# Minibinder substitutions against integrin beta-1-B-like

Target, integrin beta-1-B-like from Bilateria (possibly a single domain): MDKSTDICSNNGDCVCGTCECKKRENPEERYSGKYCECDNFNCDRSNNKLCGGHGRCECRVCYCDANYTGSACDCSLDTSTCLAKNKQICNGRGTCECGVCKCTDPKFQGATCEECPTCPGVCTEHK

Starting binder, a 75-residue minibinder: DEELRELVRELEQLYHRILQRLQNAESSEEKRRVVNEMQREFQPLHRIFRRDYPGTRPMRLFVMMYRQLQALAAQ

Computed backbone of the complex, before any changes:
């Protein structure tokens, strides 16, 4: 029999043959399961937010909101944030990865690779 | 336990099907559809493992497999 013999997964007390799971100071945080082996707060985090703020934690798995993935729901599958004003992904100067432009040429920057601080202006081309 | 073996078989079949679809996805739209489908199909299995087989190696396998698929979809 491959059943755990740990007392309530160390997350509760055995009272009359039944696990009584520990209570958390945050009432929205809870242990669950027959042996208090599950919880809704010990999932992966991104930017110090549970499930990146884009999902819900169920027993060590983040179930992500629509258009998000990654174990901490930190990767957006929505490419609209990479769409530049010229209707090109990342101004044609990068790739859209998890909703963020990764500029191919490091001289470009900005949310859609629209800025080139070191590029010459039109006034430098005289003659 | 025959029920557990059948659940593990179902988990493995689902894992490999989703893995293949993610590896073959060529657009963000297709990835979104696969991610939505895997979330719908894995949740019932997750609930059964939590209810009937808490704290077991197959339950840990479920978590590992699901997280691997999420990471793959993020590539």

The site is a cysteine-rich surface of short strands and loops. Binder helices 2 and 3 lie across the target's strand residues V61 and Y63, with the charged R56, E58 and R60 nearby, and extend along the target loops from N67 to L77. All structures and effects described here come from computation, and none is measured by experiment. Each variant is built on, and compared with, the parent sequence, meaning the best design up to that point.

1. Q43L with M59F underperforms the parent sequence in silico. Binder Q43, on helix 2, hydrogen-bonds to target R56 and packs against target Y63, whereas leucine keeps only the packing. On helix 3, phenylalanine rests on target C59 as methionine does. Losing a polar partner at a charged edge of the site is a plausible cost, although the two effects cannot be separated.

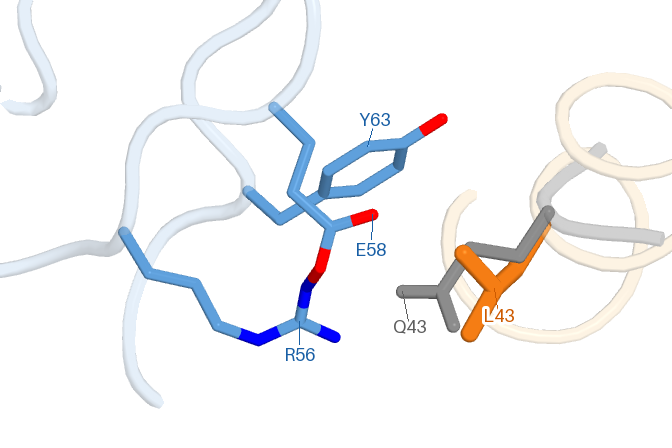
Q43L near target R56, E58 and Y63, with the old side chain in gray, the new one in orange and target residues in blue. In every panel, a dashed line is a polar contact in that particular model; the discussion ignores those that don't recur across predictions.

2. Q39S with Q70Y is a far poorer predicted binder. In the parent sequence, both glutamines hydrogen-bond to the target backbone: Q39 from helix 2 to C64, and Q70 from helix 3 to C62. Q70 also lies against target G70 and S71. The variant cannot be placed reliably on the target. Serine may be too short to reach, tyrosine may be too bulky, or both.

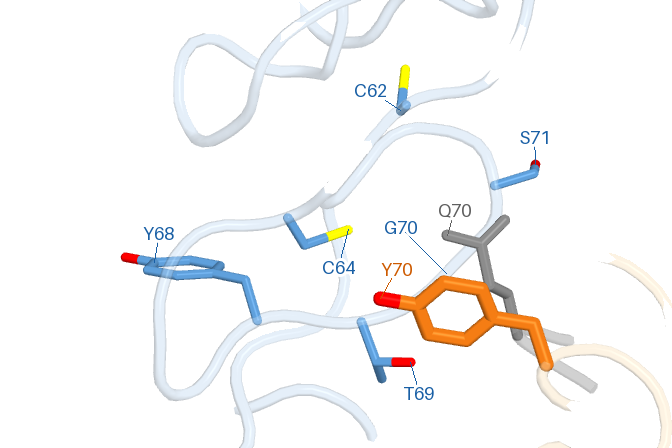
Q70Y beside target C62, T69, G70 and S71.

3. Predicted binding is sharply reduced by R32H with F42K, both on helix 2. Binder R32 lies along target N67 and L77, hydrogen-bonding to the former and to the backbone of the latter, while binder F42 only grazes target Y63. No dependable binding mode emerges for the variant. Histidine lacks arginine's reach, and lysine puts a charge where a hydrophobic ring may support the binder's fold, but neither explanation is tested alone.

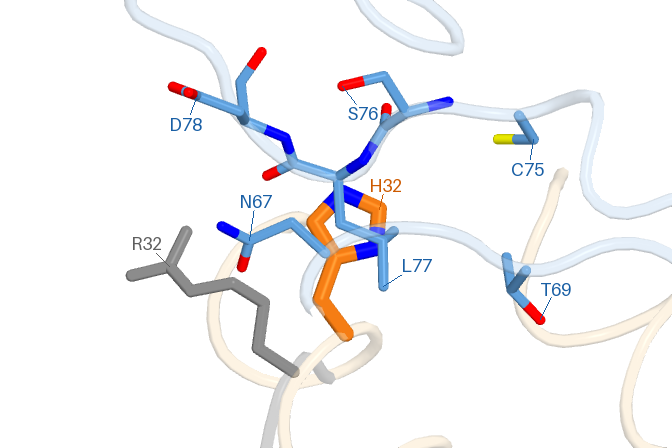
R32H overlaid on the parent's pose, near target N67 and L77.

4. Y66A with R67F, on helix 3, has a strongly negative predicted effect. Binder Y66 covers target V61 and Y63, and binder R67 hydrogen-bonds to the backbone of target R60 despite their like charges. The variant's position on the target is uncertain. Alanine removes a broad packing surface and phenylalanine cannot donate a hydrogen bond, so either could be responsible.

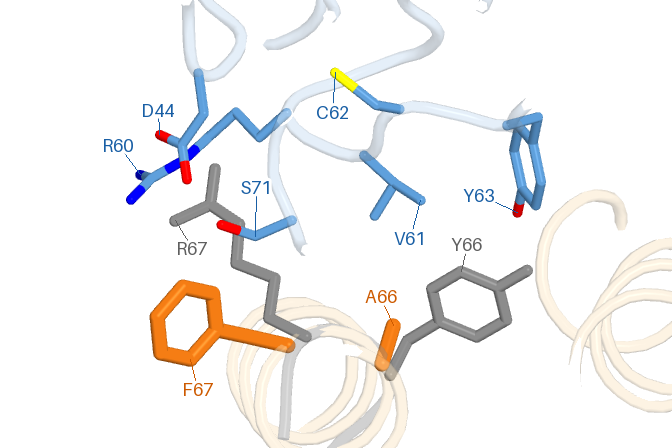
Y66A and R67F overlaid on the parent's pose, near target R60, V61 and Y63.

5. H46N alone underperforms by a wide margin in silico. Binder H46, on helix 2, packs against target E58, V61 and Y63 and hydrogen-bonds to that tyrosine. Asparagine keeps the hydrogen bond but loses the packing, and further along the helix, binder R32 and V35 lose contact with target L77 and T69, respectively. A polar group alone appears insufficient here, with the ring probably helping to seat the helix.

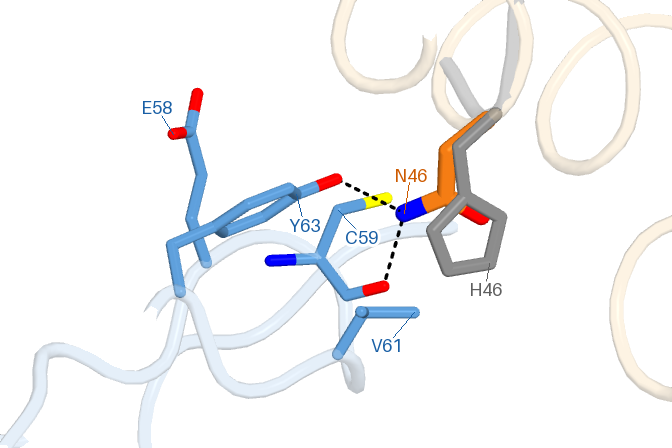
H46N near target E58, V61 and Y63, with the old binder overlaid on the new pose.

6. Q39H is a better predicted binder. The glutamine packs on target Y63 and hydrogen-bonds to the backbone of target C64, whereas histidine packs on C64 and bonds to the backbone of target Y68. One turn away, binder N36 now touches target A66 and hydrogen-bonds to target N67. This closer engagement of the loop seems to outweigh the contacts lost by binder V35 and M59. Q39H is carried forward into the parent sequence.

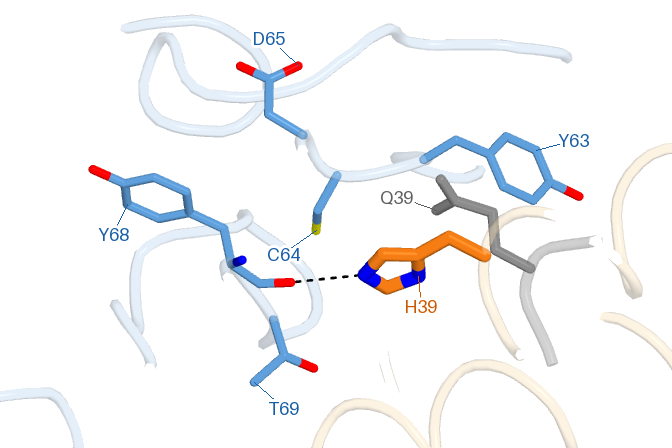
Q39H among target Y63, C64 and Y68.

7. With N36A, predicted binding is greatly reduced. The binder's asparagine packs on target A66 and hydrogen-bonds to both the side chain and backbone of target N67, while alanine makes no lasting contact. The bonds from binder H39 to target Y68 and from binder Q43 to target R56 also disappear. The amide at position 36 therefore seems to steady a whole stretch of helix 2.

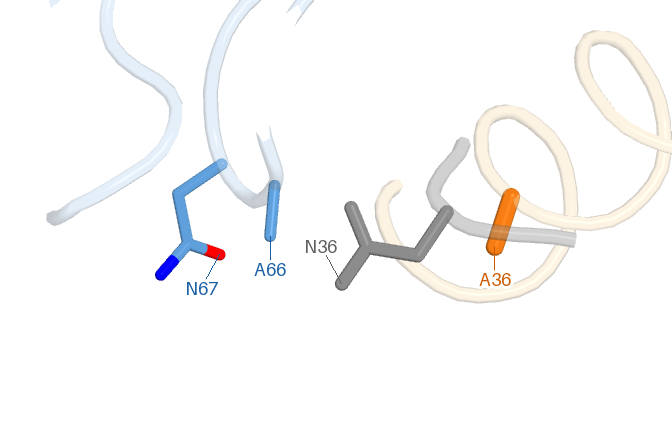
N36A facing target A66 and N67.

8. Q43R with A74M outperforms the parent sequence in silico. Arginine gives up the hydrogen bond to target R56 and sits near its positive charge, but it forms a salt bridge with target E58 and still packs on target Y63. At the end of helix 3, alanine touches only target C75, whereas the longer, flexible methionine also reaches target G70 and C98. Either the charge pairing or the wider nonpolar contact could explain the gain, and both substitutions are carried forward.

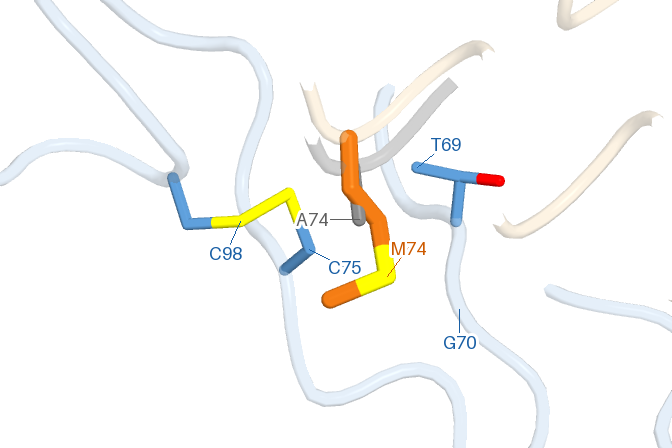
A74M against target G70, C75 and C98.

9. The predicted effect of R43Q with Q70L is strongly negative. Restoring glutamine at binder position 43 trades the salt bridge with target E58 for the earlier hydrogen bond to target R56. Leucine at position 70 keeps the packing on target G70 and the main-chain bond to target T69, but loses the hydrogen bond to the G70 backbone. Binder R67 also lets go of the target R60 backbone. Both substitutions remove polar interactions, and their shares of the loss are unresolved.

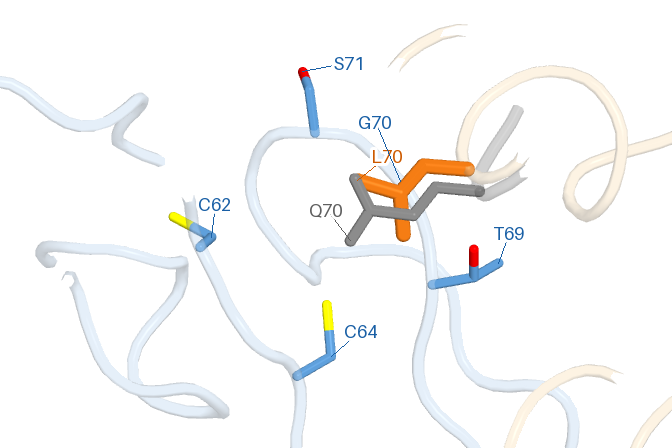
Q70L beside target T69 and G70.

10. R47Q with P54A is a poorer predicted binder. In the current parent sequence, R47 on helix 2 forms a salt bridge with target E58, which glutamine replaces with a neutral hydrogen bond. In the binder loop that follows, P54 packs on target Y35, while alanine touches target E37 instead. Weaker charge pairing may be the cause, as may the loss of proline's rigidity and its contact with the aromatic ring.

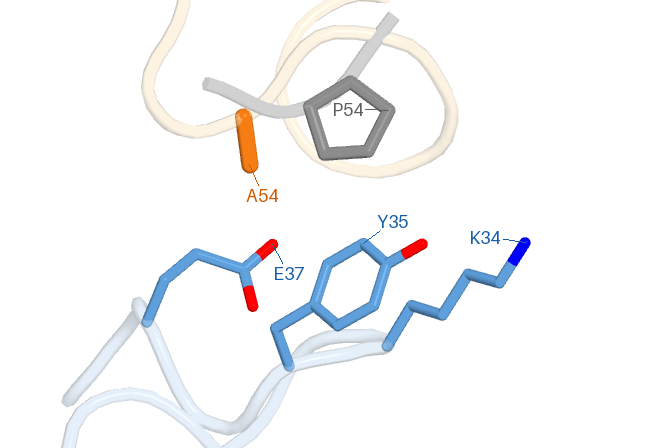
P54A near target Y35 and E37.

11. Predicted binding is essentially unchanged by Q23R with Y66F. Binder position 23, on helix 1, has no persistent target contact with either side chain. Phenylalanine at position 66 covers target V61 and Y63 just as tyrosine does, which suggests that the hydroxyl is dispensable. Binder H39 exchanges its bond to target Y68 for packing on target Y63, with no evident net cost. The parent sequence is retained.

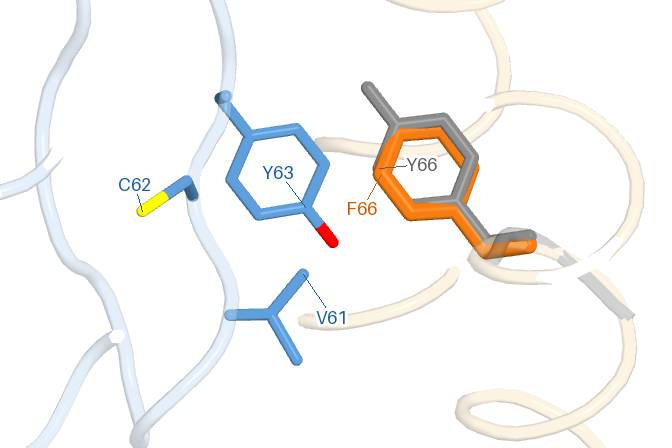
Y66F over target V61 and Y63.

12. H46L is a much poorer predicted binder. Leucine packs on target E58 and Y63 but lacks histidine's contact with target V61 and its hydrogen bond to Y63. The neighbouring binder residues R43 and R47 both lose their salt bridges to E58. Taken with H46N, this suggests that the position needs a flat ring and a hydrogen-bonding group together, and that neither a small amide nor a branched hydrocarbon can stand in.

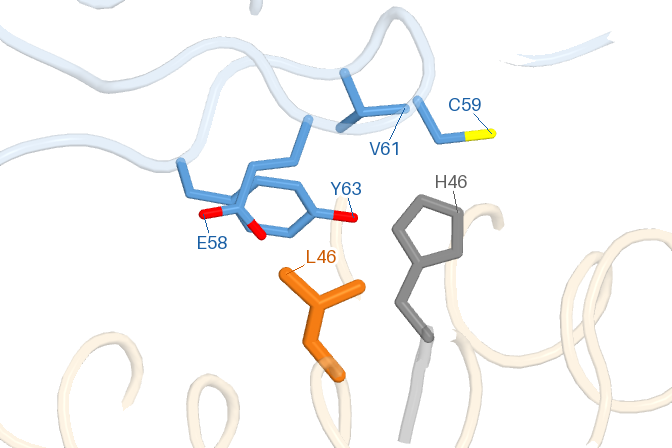
H46L near target E58, V61 and Y63.

13. R32A with Y66F performs about as well as the parent sequence in silico. Alanine still touches target L77 but loses the hydrogen bond to its backbone and the packing on target N67. Phenylalanine again preserves the contacts with target V61 and Y63, and binder H39 shifts its backbone partner from target Y68 to C64. Arginine's reach thus seems optional in this background, which weakens that explanation for variant 3. Neither substitution is kept.

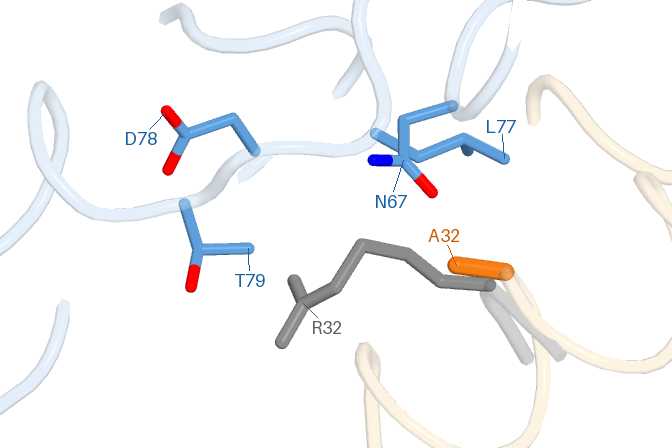
R32A next to target N67 and L77.

14. L14A with S28A leaves predicted binding about level. Binder position 14, on helix 1, does not engage the target in any sustained way, and position 28, on helix 2, only brushes target T79 as either serine or alanine. The main-chain bond from binder Q70 to target T69 drops out without an apparent penalty. Both positions seem peripheral to binding, and the parent sequence stands.

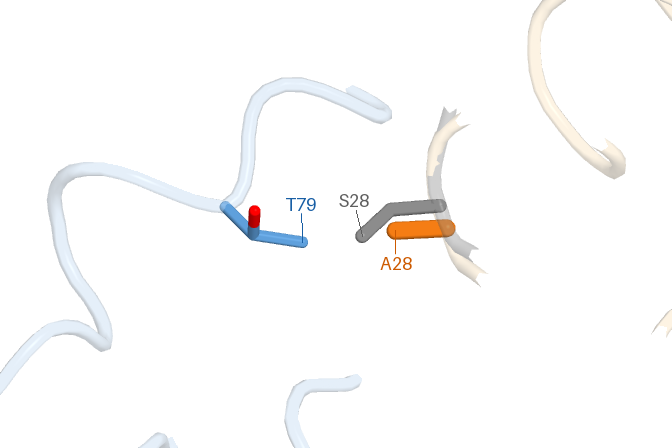
S28A near target T79.

15. R32A with R50V underperforms in silico. Alanine again keeps only the contact with target L77. Binder R50, on helix 2, pairs with target E58 in the starting design but by now packs on target C38 and C59, as valine also does. On helix 3, binder Q70 and A73 lose their contacts with target T69. Since R32A is tolerated in variant 13, the loss may come from R50V or from the combination.

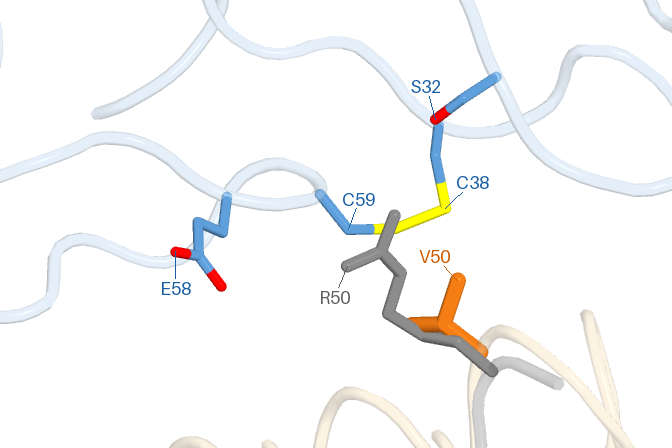
R50V against target C38 and C59.

16. S28A with R50V has a roughly neutral predicted effect. Alanine remains in marginal contact with target T79, and valine keeps the packing on target C38 and C59. Binder Q70 loses its bond to target T69, while binder R67 gains a salt bridge with target D44. R50V is tolerated here, so variant 15 may reflect a cumulative cost of shortening both arginines, though the contacts do not establish why. The parent sequence is retained.

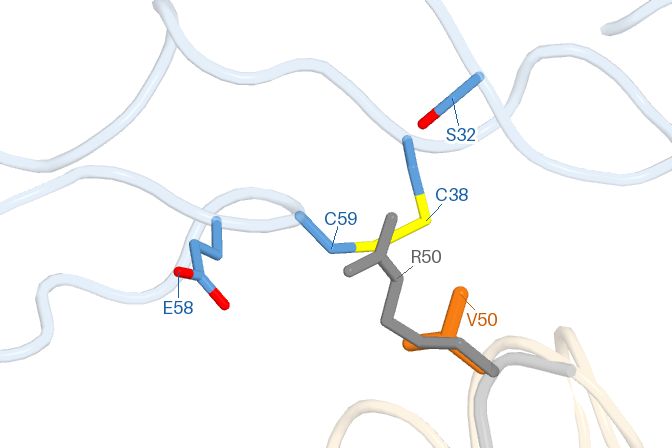
R50V, from the variant that also carries S28A, beside target C38 and C59.

The best design overall is variant 8, which carries Q39H, Q43R and A74M. It is a better predicted binder than the starting design, and its interface is modelled with confidence.

Final sequence: DEELRELVRELEQLYHRILQRLQNAESSEEKRRVVNEMHREFRPLHRIFRRDYPGTRPMRLFVMMYRQLQALAMQ

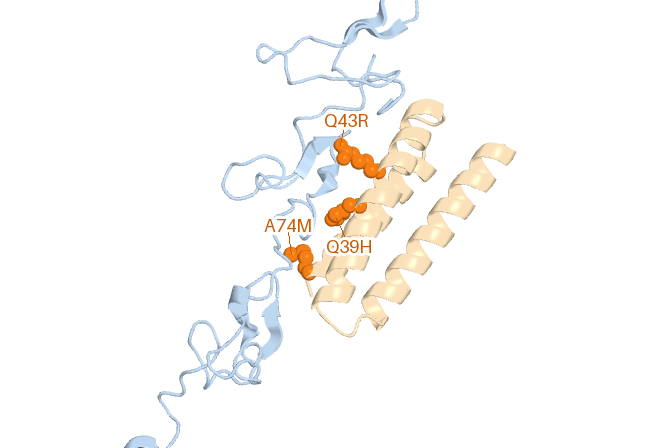
The final complex, with the target in pale blue, the binder in pale orange and the side chains that differ from the start as orange spheres.

For this target, the predictions favor rings over its V61 and Y63 strand: histidine at binder position 46 and tyrosine or phenylalanine at 66. Along the target's C64 to Y68 segment, they favor side chains that both pack and hydrogen-bond, with asparagine at binder position 36 and histidine at 39. The clearest things to avoid are alanine at 36 and asparagine or leucine at 46, each of which greatly reduces predicted binding on its own.

With less certainty, because the evidence comes from paired substitutions, the predictions favor binder arginines at 43 and 47 for target E58, and methionine at 74 for the patch formed by target G70, C75 and C98. They also support keeping binder R67 and Q70 to bond with the target backbone, and P54 against target Y35. Variants that put nonpolar or aromatic side chains at 43, 67 or 70 all underperform in silico. Binder positions 14, 23 and 28 tolerate the substitutions tried, while the arginines at 32 and 50 appear replaceable by alanine and valine, respectively, but not both at once.